Designing a minibinder against a Parcubacteria cupin protein

The target was a cupin type-2 domain-containing protein from the Parcubacteria group, possibly a single domain of it.

Target sequence: MNIVKTKINHTDARGFIKDILTGVPVDAITLVTFTKGAVRGNHYHNQTVQHDYIVKGSMICRQQKEKGGSIDEAILVAGDVVTHPAGTRHAFKALEEAEMLSCTHGPRQGENFESDVVRLTGEEKLID

The starting design was a 64-residue minibinder: QYLVVAGARADVAQRLRESPEFREIRRRYREGASSESLARPLARLLERFRASDSDEQVRIPLMQ

In silico complex, binder last:
Amino acid sequence: MNIVKTKINHTDARGFIKDILTGVPVDAITLVTFTKGAVRGNHYHNQTVQHDYIVKGSMICRQQKEKGGSIDEAILVAGDVVTHPAGTRHAFKALEEAEMLSCTHGPRQGENFESDVVRLTGEEKLID
Amino acid sequence: QYLVVAGARADVAQRLRESPEFREIRRRYREGASSESLARPLARLLERFRASDSDEQVRIPLMQ
Repeated sequence: MNIVKTKINHTDARGFIKDILTGVPVDAITLVTFTKGAVRGNHYHNQTVQHDYIVKGSMICRQQKEKGGSIDEAILVAGDVVTHPAGTRHAFKALEEAEMLSCTHGPRQGENFESDVVRLTGEEKLID
Repeated sequence: QYLVVAGARADVAQRLRESPEFREIRRRYREGASSESLARPLARLLERFRASDSDEQVRIPLMQ
């Protein structure tokens, strides 16, 4: 699992500037919100690379590179960016009220997001 | 199953692995405690061991 802790570039009397994502293609940005204990994901994308920036709160994230592979777990907090390469199974569970910006790059973004998604079912689910 | 700790240098991660609190969390994992039940204790622990400005991350086995 690849996690980047974002850093403030510059701070002055007006506020601060922080780079979230650099050097990667992005076709869509989606705001995703969680109530406490909410589960999202339990899927993978055939072609889409997904970068998730945690705006607020904290969550459990699980990743599995391939079916039957080892499972990585992390606690994501505000300011973290997690990357899910294409084919990588991922799921989230909010530990508190949370928000993330999901930044995706794929051959067909937006409406094609649902057709690119492969849901995990039964014992293949990463988080219940 | 692995825990991934972002922003942790190897020396900080080693001190985390050796801490009594982390050893207790790993013991509870081995005894079948859910990741959800351990997430808050683990989050509090990781805040105390929060790394400096490192770009490194470590991958720690949770099961032996």

The site lay mostly on target strands, including I3, K5, I60, R62, I71 to I75 and K93, with nearby loops. The binder met it mainly with two strands and its third helix. All structures were computed, and every binding outcome is a prediction from a modeled interface, not a measurement. Each candidate was compared with the parent sequence, the best design up to that point.

1. V4K + G7Y. Binder V4, in the first strand, lay against target D72 and made backbone hydrogen bonds with E73, while loop residue G7 only grazed target K5. The pair was predicted to be severely damaging. No reliable pose emerged, so either a disturbed strand pairing or a crowded loop could have been responsible.

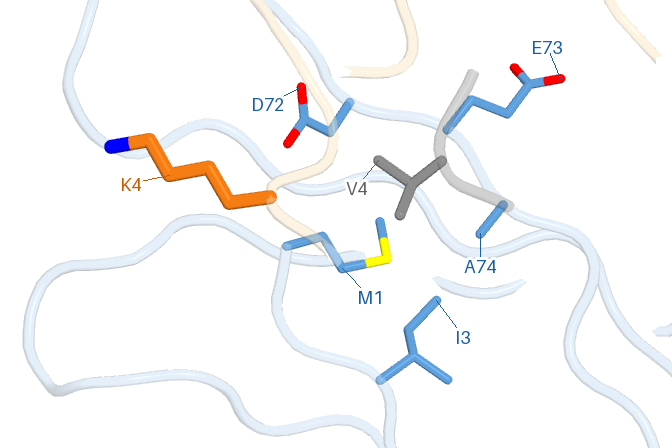
V4K overlaid on the parent's pose near target I3, D72 and E73, with the old side chain gray, the new one orange and target residues blue. Dashes in these pictures mark polar contacts in a single prediction; the description keeps to bonds found in a majority of the models.

2. Q1R + Y2K. Binder Q1 hydrogen-bonded to target E73, and Y2 rested on S70 while its backbone paired with I71 and E73. This was a far poorer predicted binder, with no trustworthy pose. Losing the aromatic ring, or bringing positive charge near target R62, may have outweighed any attraction to the acidic strand.

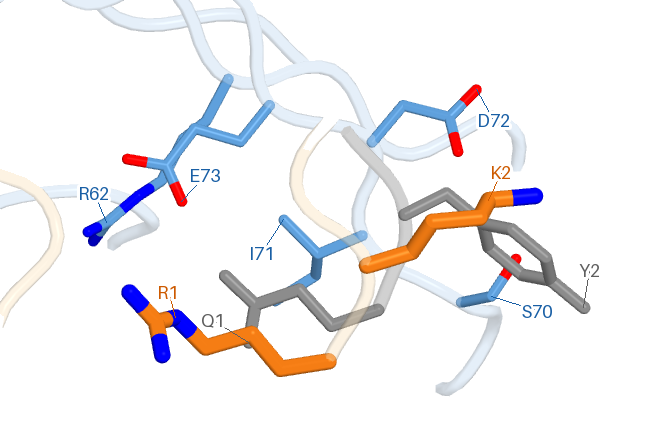
Q1R + Y2K beside target R62, S70, I71 and E73.

3. G7A + E36R. Binder G7 had little contact with the target, whereas E36, in the third helix, formed a salt bridge with target K93. A large loss was predicted, and the binder could not be placed with confidence. Charge reversal opposite K93 was a plausible cause, although this was also another replacement of the flexible glycine.

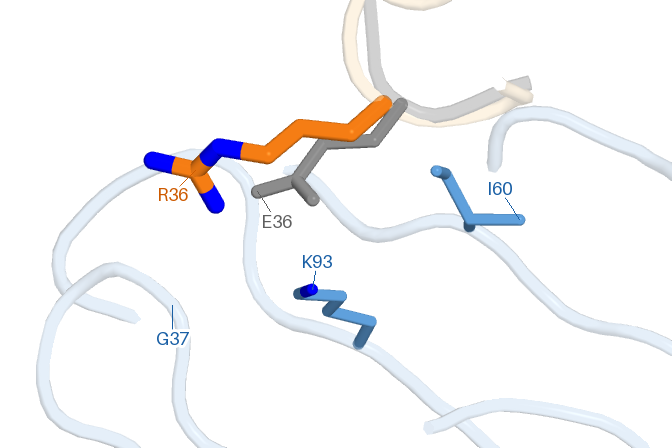
E36R overlaid on the parent's pose near target I60 and K93.

4. L3E + D55L. Binder L3 only brushed target E73 and A74, and loop residue D55 made a salt bridge with target K7. The mutations were expected to reduce affinity sharply. The pose was uncertain, but the pair put an acid near E73 and removed the partner of K7, and either could have been costly.

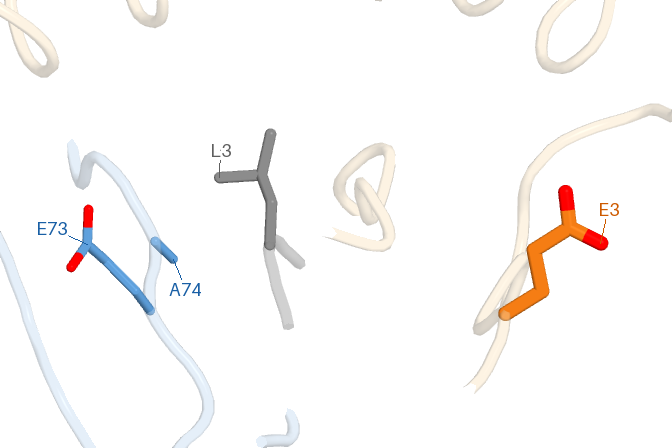
L3E overlaid on the parent's pose near target E73 and A74.

5. A43L. Binder A43, in the third helix, touched target I75. Leucine was predicted to be advantageous. It kept that contact and probably covered the hydrophobic I75 more fully, although binder Q1 lost its hydrogen bond to E73 and A39 lost contact with I60. A43L entered the parent sequence.

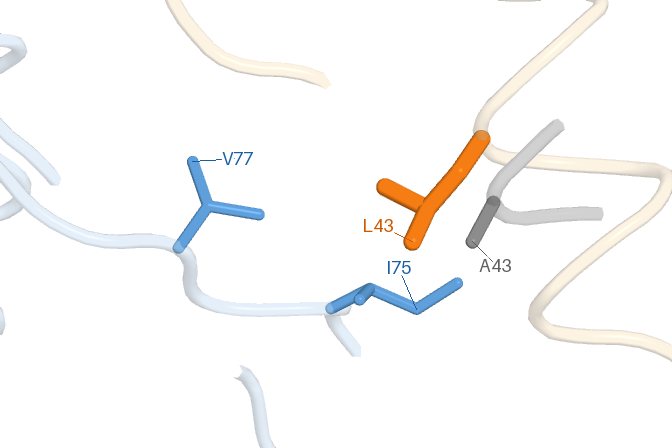
A43L beside target I75 and V77.

6. A6P. Binder A6, in the first strand, sat against target I3 and K5. Proline was predicted to be tolerated, with essentially no change. It kept both contacts, suggesting that this position needed no backbone NH. Binder Q1 regained its hydrogen bond and L43 reached target V77, but the mutation was not adopted.

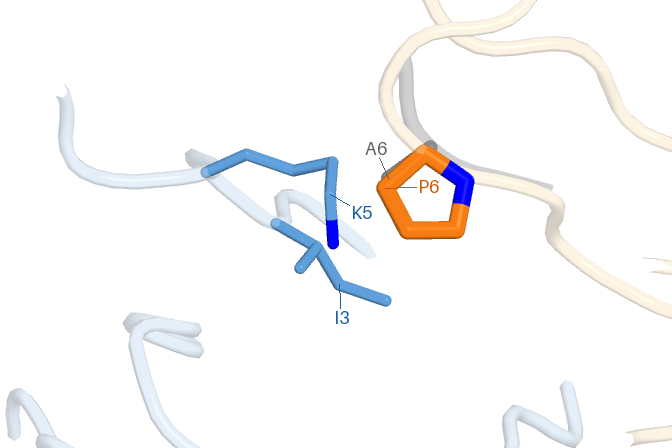
A6P beside target I3 and K5.

7. A39R. Binder A39 faced target I75 and L95. Arginine made a poorer predicted binder, without a dependable pose. A long, charged side chain was probably ill suited to this close hydrophobic contact.

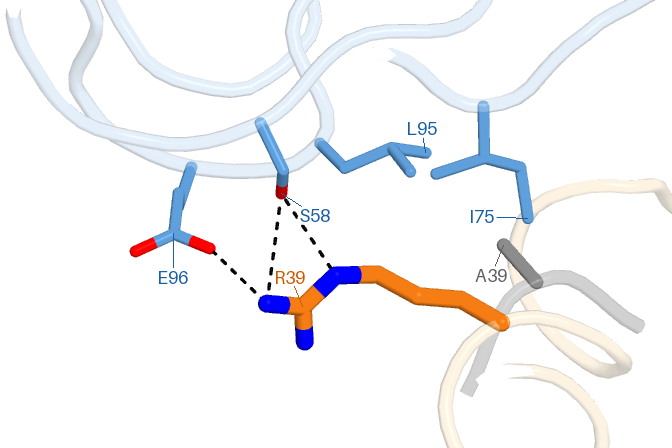
A39R near target S58, I75, L95 and E96.

8. V4T + L43Q. Binder V4 paired with the target strand at D72 and E73, and L43 covered I75. The prediction was a large loss, with no convincing placement of the binder. Both mutations made a hydrophobic contact residue polar, which may have hindered burial, but their effects could not be separated.

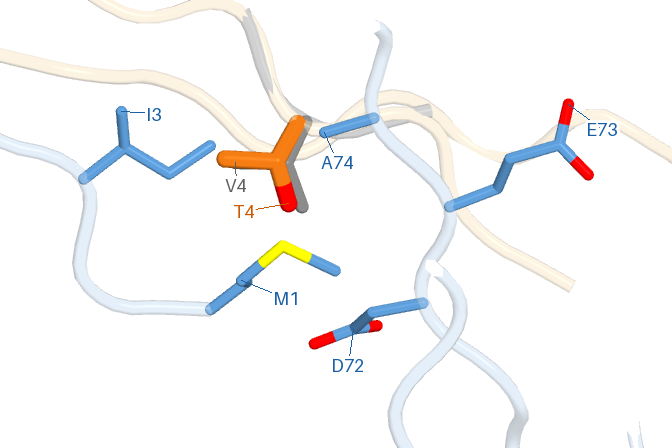
V4T beside target I3, D72, E73 and A74.

9. A6P + L46R. Binder A6 touched target I3 and K5, while L46, in the third helix, had no consistent target contact. The pair was expected to enhance affinity. R46 formed a salt bridge with target D80 and a hydrogen bond to the I75 backbone, despite lying near the positive K5. P6 kept only the I3 contact, and binder Q1 and S35 gained packing on I71 and I60, respectively. Since A6P alone had been neutral, the arginine probably supplied the gain. Both mutations were carried forward.

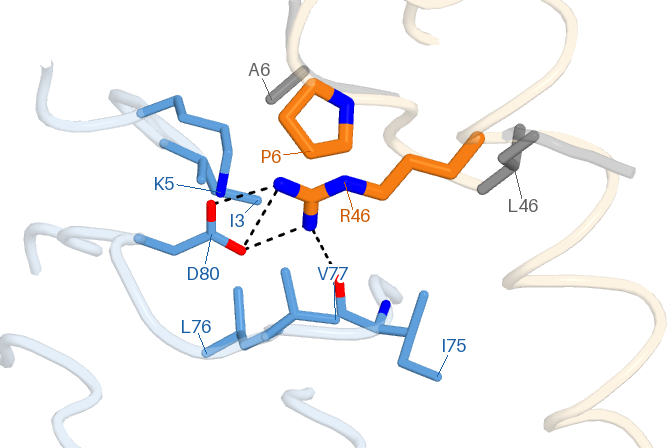
A6P + L46R among target I3, K5, I75 and D80.

10. Q1M + L3V. Binder Q1 now leaned on target I71, and L3 skimmed E73. This candidate was a better predicted binder. M1 lay across both I71 and E73, V3 stayed peripheral, and binder A39 and L43 added contacts with I75 and V77, respectively. Methionine may have offered better nonpolar packing, and valine favors strands, but neither was tested alone. Both joined the parent sequence.

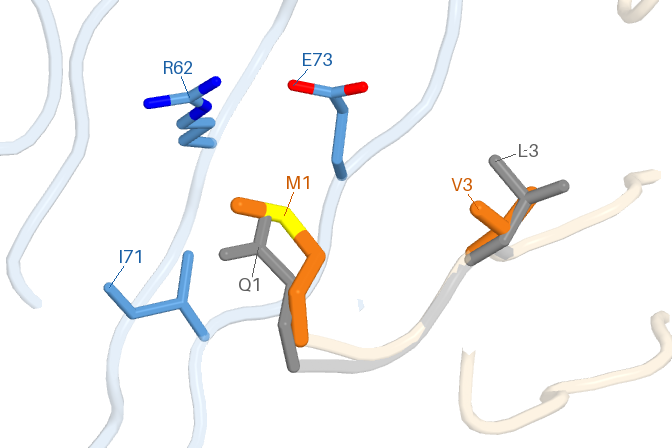
Q1M + L3V beside target R62, I71 and E73.

11. Y2Q + R46I. Binder Y2 packed against target S70 within the strand pairing, and R46 engaged D80 and the I75 backbone. Together the mutations were predicted to be strongly damaging. Q2 preserved the backbone bonds but touched D72 instead of S70, and I46 merely packed against I75. Binder R50 took over the D80 salt bridge, close to target K5, while S35, E36 and A39 each lost a hydrophobic partner. Backbone pairing and a substitute salt bridge were apparently not enough.

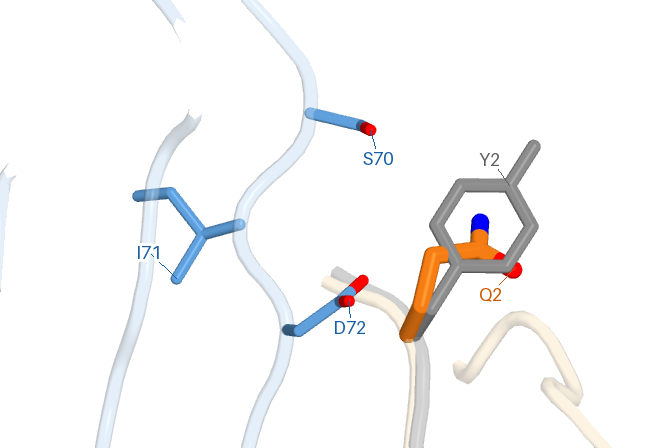
Y2Q beside target S70, I71 and D72.

12. E36D + A39M. Binder E36 lay along target I60, K93 and L95 and made its salt bridge with K93, while A39 touched I75 and L95. A large predicted loss followed. D36 kept the salt bridge but none of the packing, and M39 exchanged I75 for I60. Binder S35 and L43 also lost contact with I60 and V77, respectively. Glutamate's length may have mattered alongside its charge, or methionine, like arginine earlier, may have been too large for position 39.

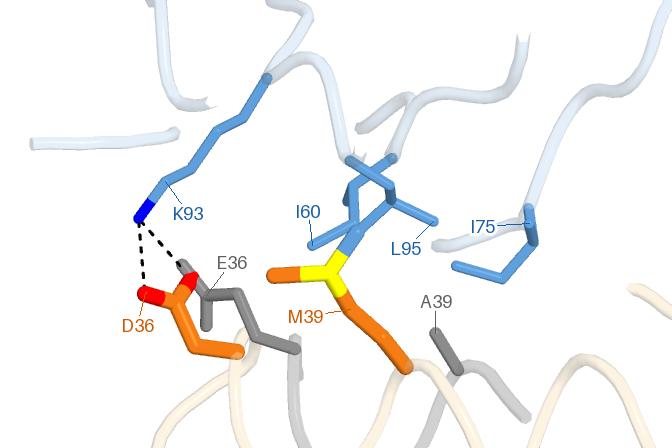
E36D + A39M among target I60, I75, K93 and L95.

13. E36Y + R59T. Binder E36 was paired with target K93, and R59, in the second strand, hydrogen-bonded to S70 and formed a salt bridge with D72. Affinity was expected to fall steeply. Y36 retained the packing on I60, K93 and L95 but had no charge, and T59 scarcely reached D72. Binder A39 and L43 lost contact with I75 and V77, respectively. Removing two salt bridges was the likely cause, with the share of each unknown.

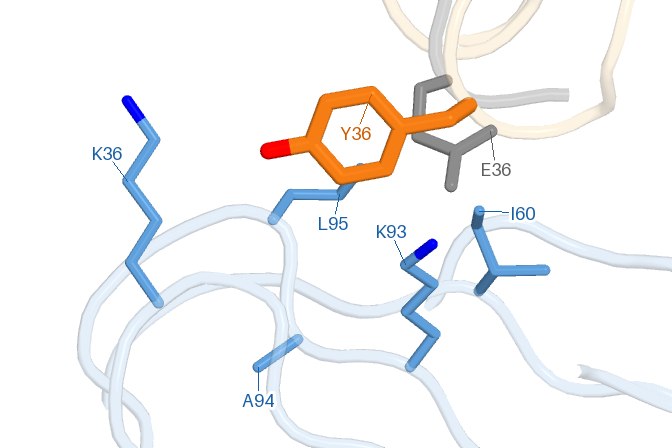
E36Y beside target I60, K93 and L95.

14. R17M. Binder R17, in the first helix, had no persistent target contact. Predicted binding was about the same with methionine. The new residue also stayed off the interface, which probably explained the neutral result, and the parent sequence was retained.

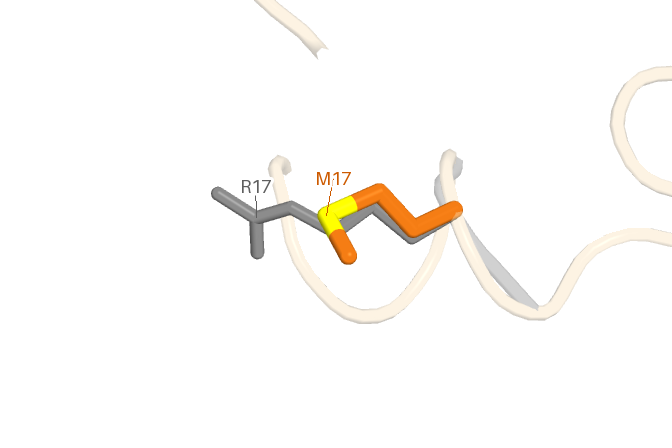
R17M, with no target residue close enough to draw.

15. A8V + D11A. Neither of these binder loop residues made steady contact with the target. The pair gave a predicted gain and was carried forward. Neither new side chain engaged the target, and binder R46 lost its hydrogen bond to the I75 backbone, so the contacts did not explain the improvement.

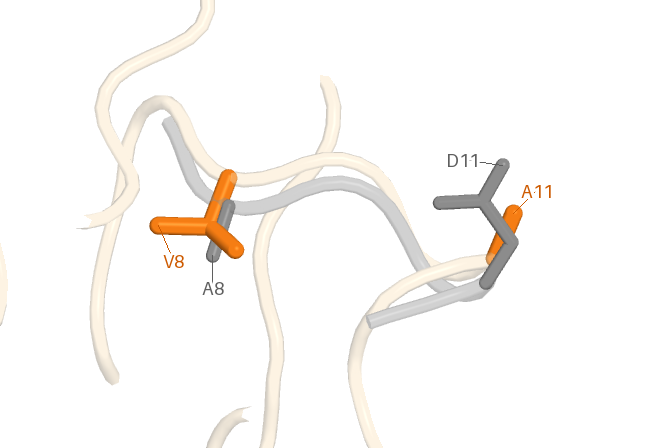
A8V + D11A, with no target residue close enough to draw.

16. L42F + Q57H. Binder L42, in the third helix, rested on target I75, and Q57, in the second strand, hydrogen-bonded to the backbone of target M1 and I3. The combination was predicted to be damaging. F42 hardly met I75 and H57 kept only the bond to target M1, although binder R46 recovered its backbone hydrogen bond. Either ring may have fitted less well than the flexible side chain it replaced.

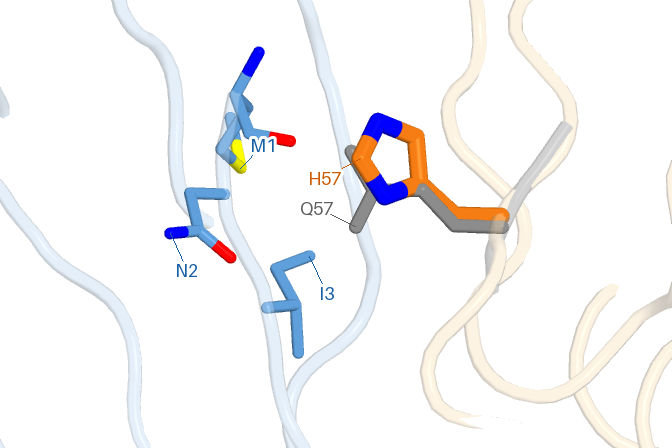
Q57H beside target M1, N2 and I3.

The best design was candidate 15, carrying Q1M + L3V + A6P + A8V + D11A + A43L + L46R. It was a far better predicted binder than the start, with a confidently modeled interface.

Final sequence: MYVVVPGVRAAVAQRLRESPEFREIRRRYREGASSESLARPLLRLRERFRASDSDEQVRIPLMQ

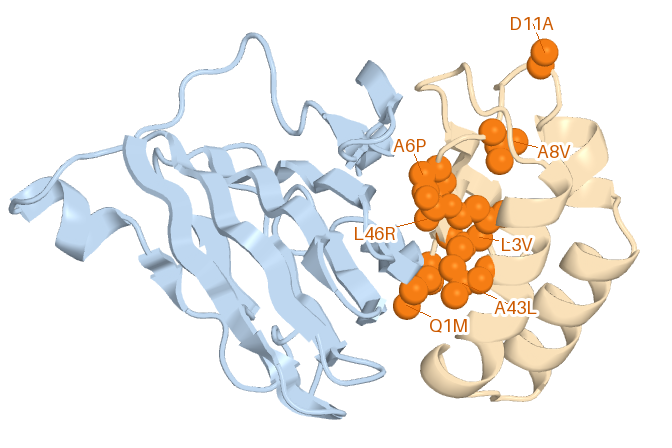
The final complex, with the target pale blue, the binder pale orange and side chains that differ from the start as orange spheres.

The predictions favored a binder strand paired with target I71 to E73, with methionine at binder position 1, tyrosine at 2 and valine at 4. On the third helix, they favored a small residue at 39 and leucines at 42 and 43 over the target's hydrophobic I75, V77 and L95, with S35 hydrogen-bonding to R62 and E73. Around this core, the preferred designs matched binder E36 with target K93, R46 with D80, D55 with K7 and R59 with D72, while Q57 bound the target's N-terminal backbone. The predictions disfavored bulk at binder position 39, polar replacements at 2, 4 and 43, and removal of these charged partners, though most of that evidence came from paired mutations.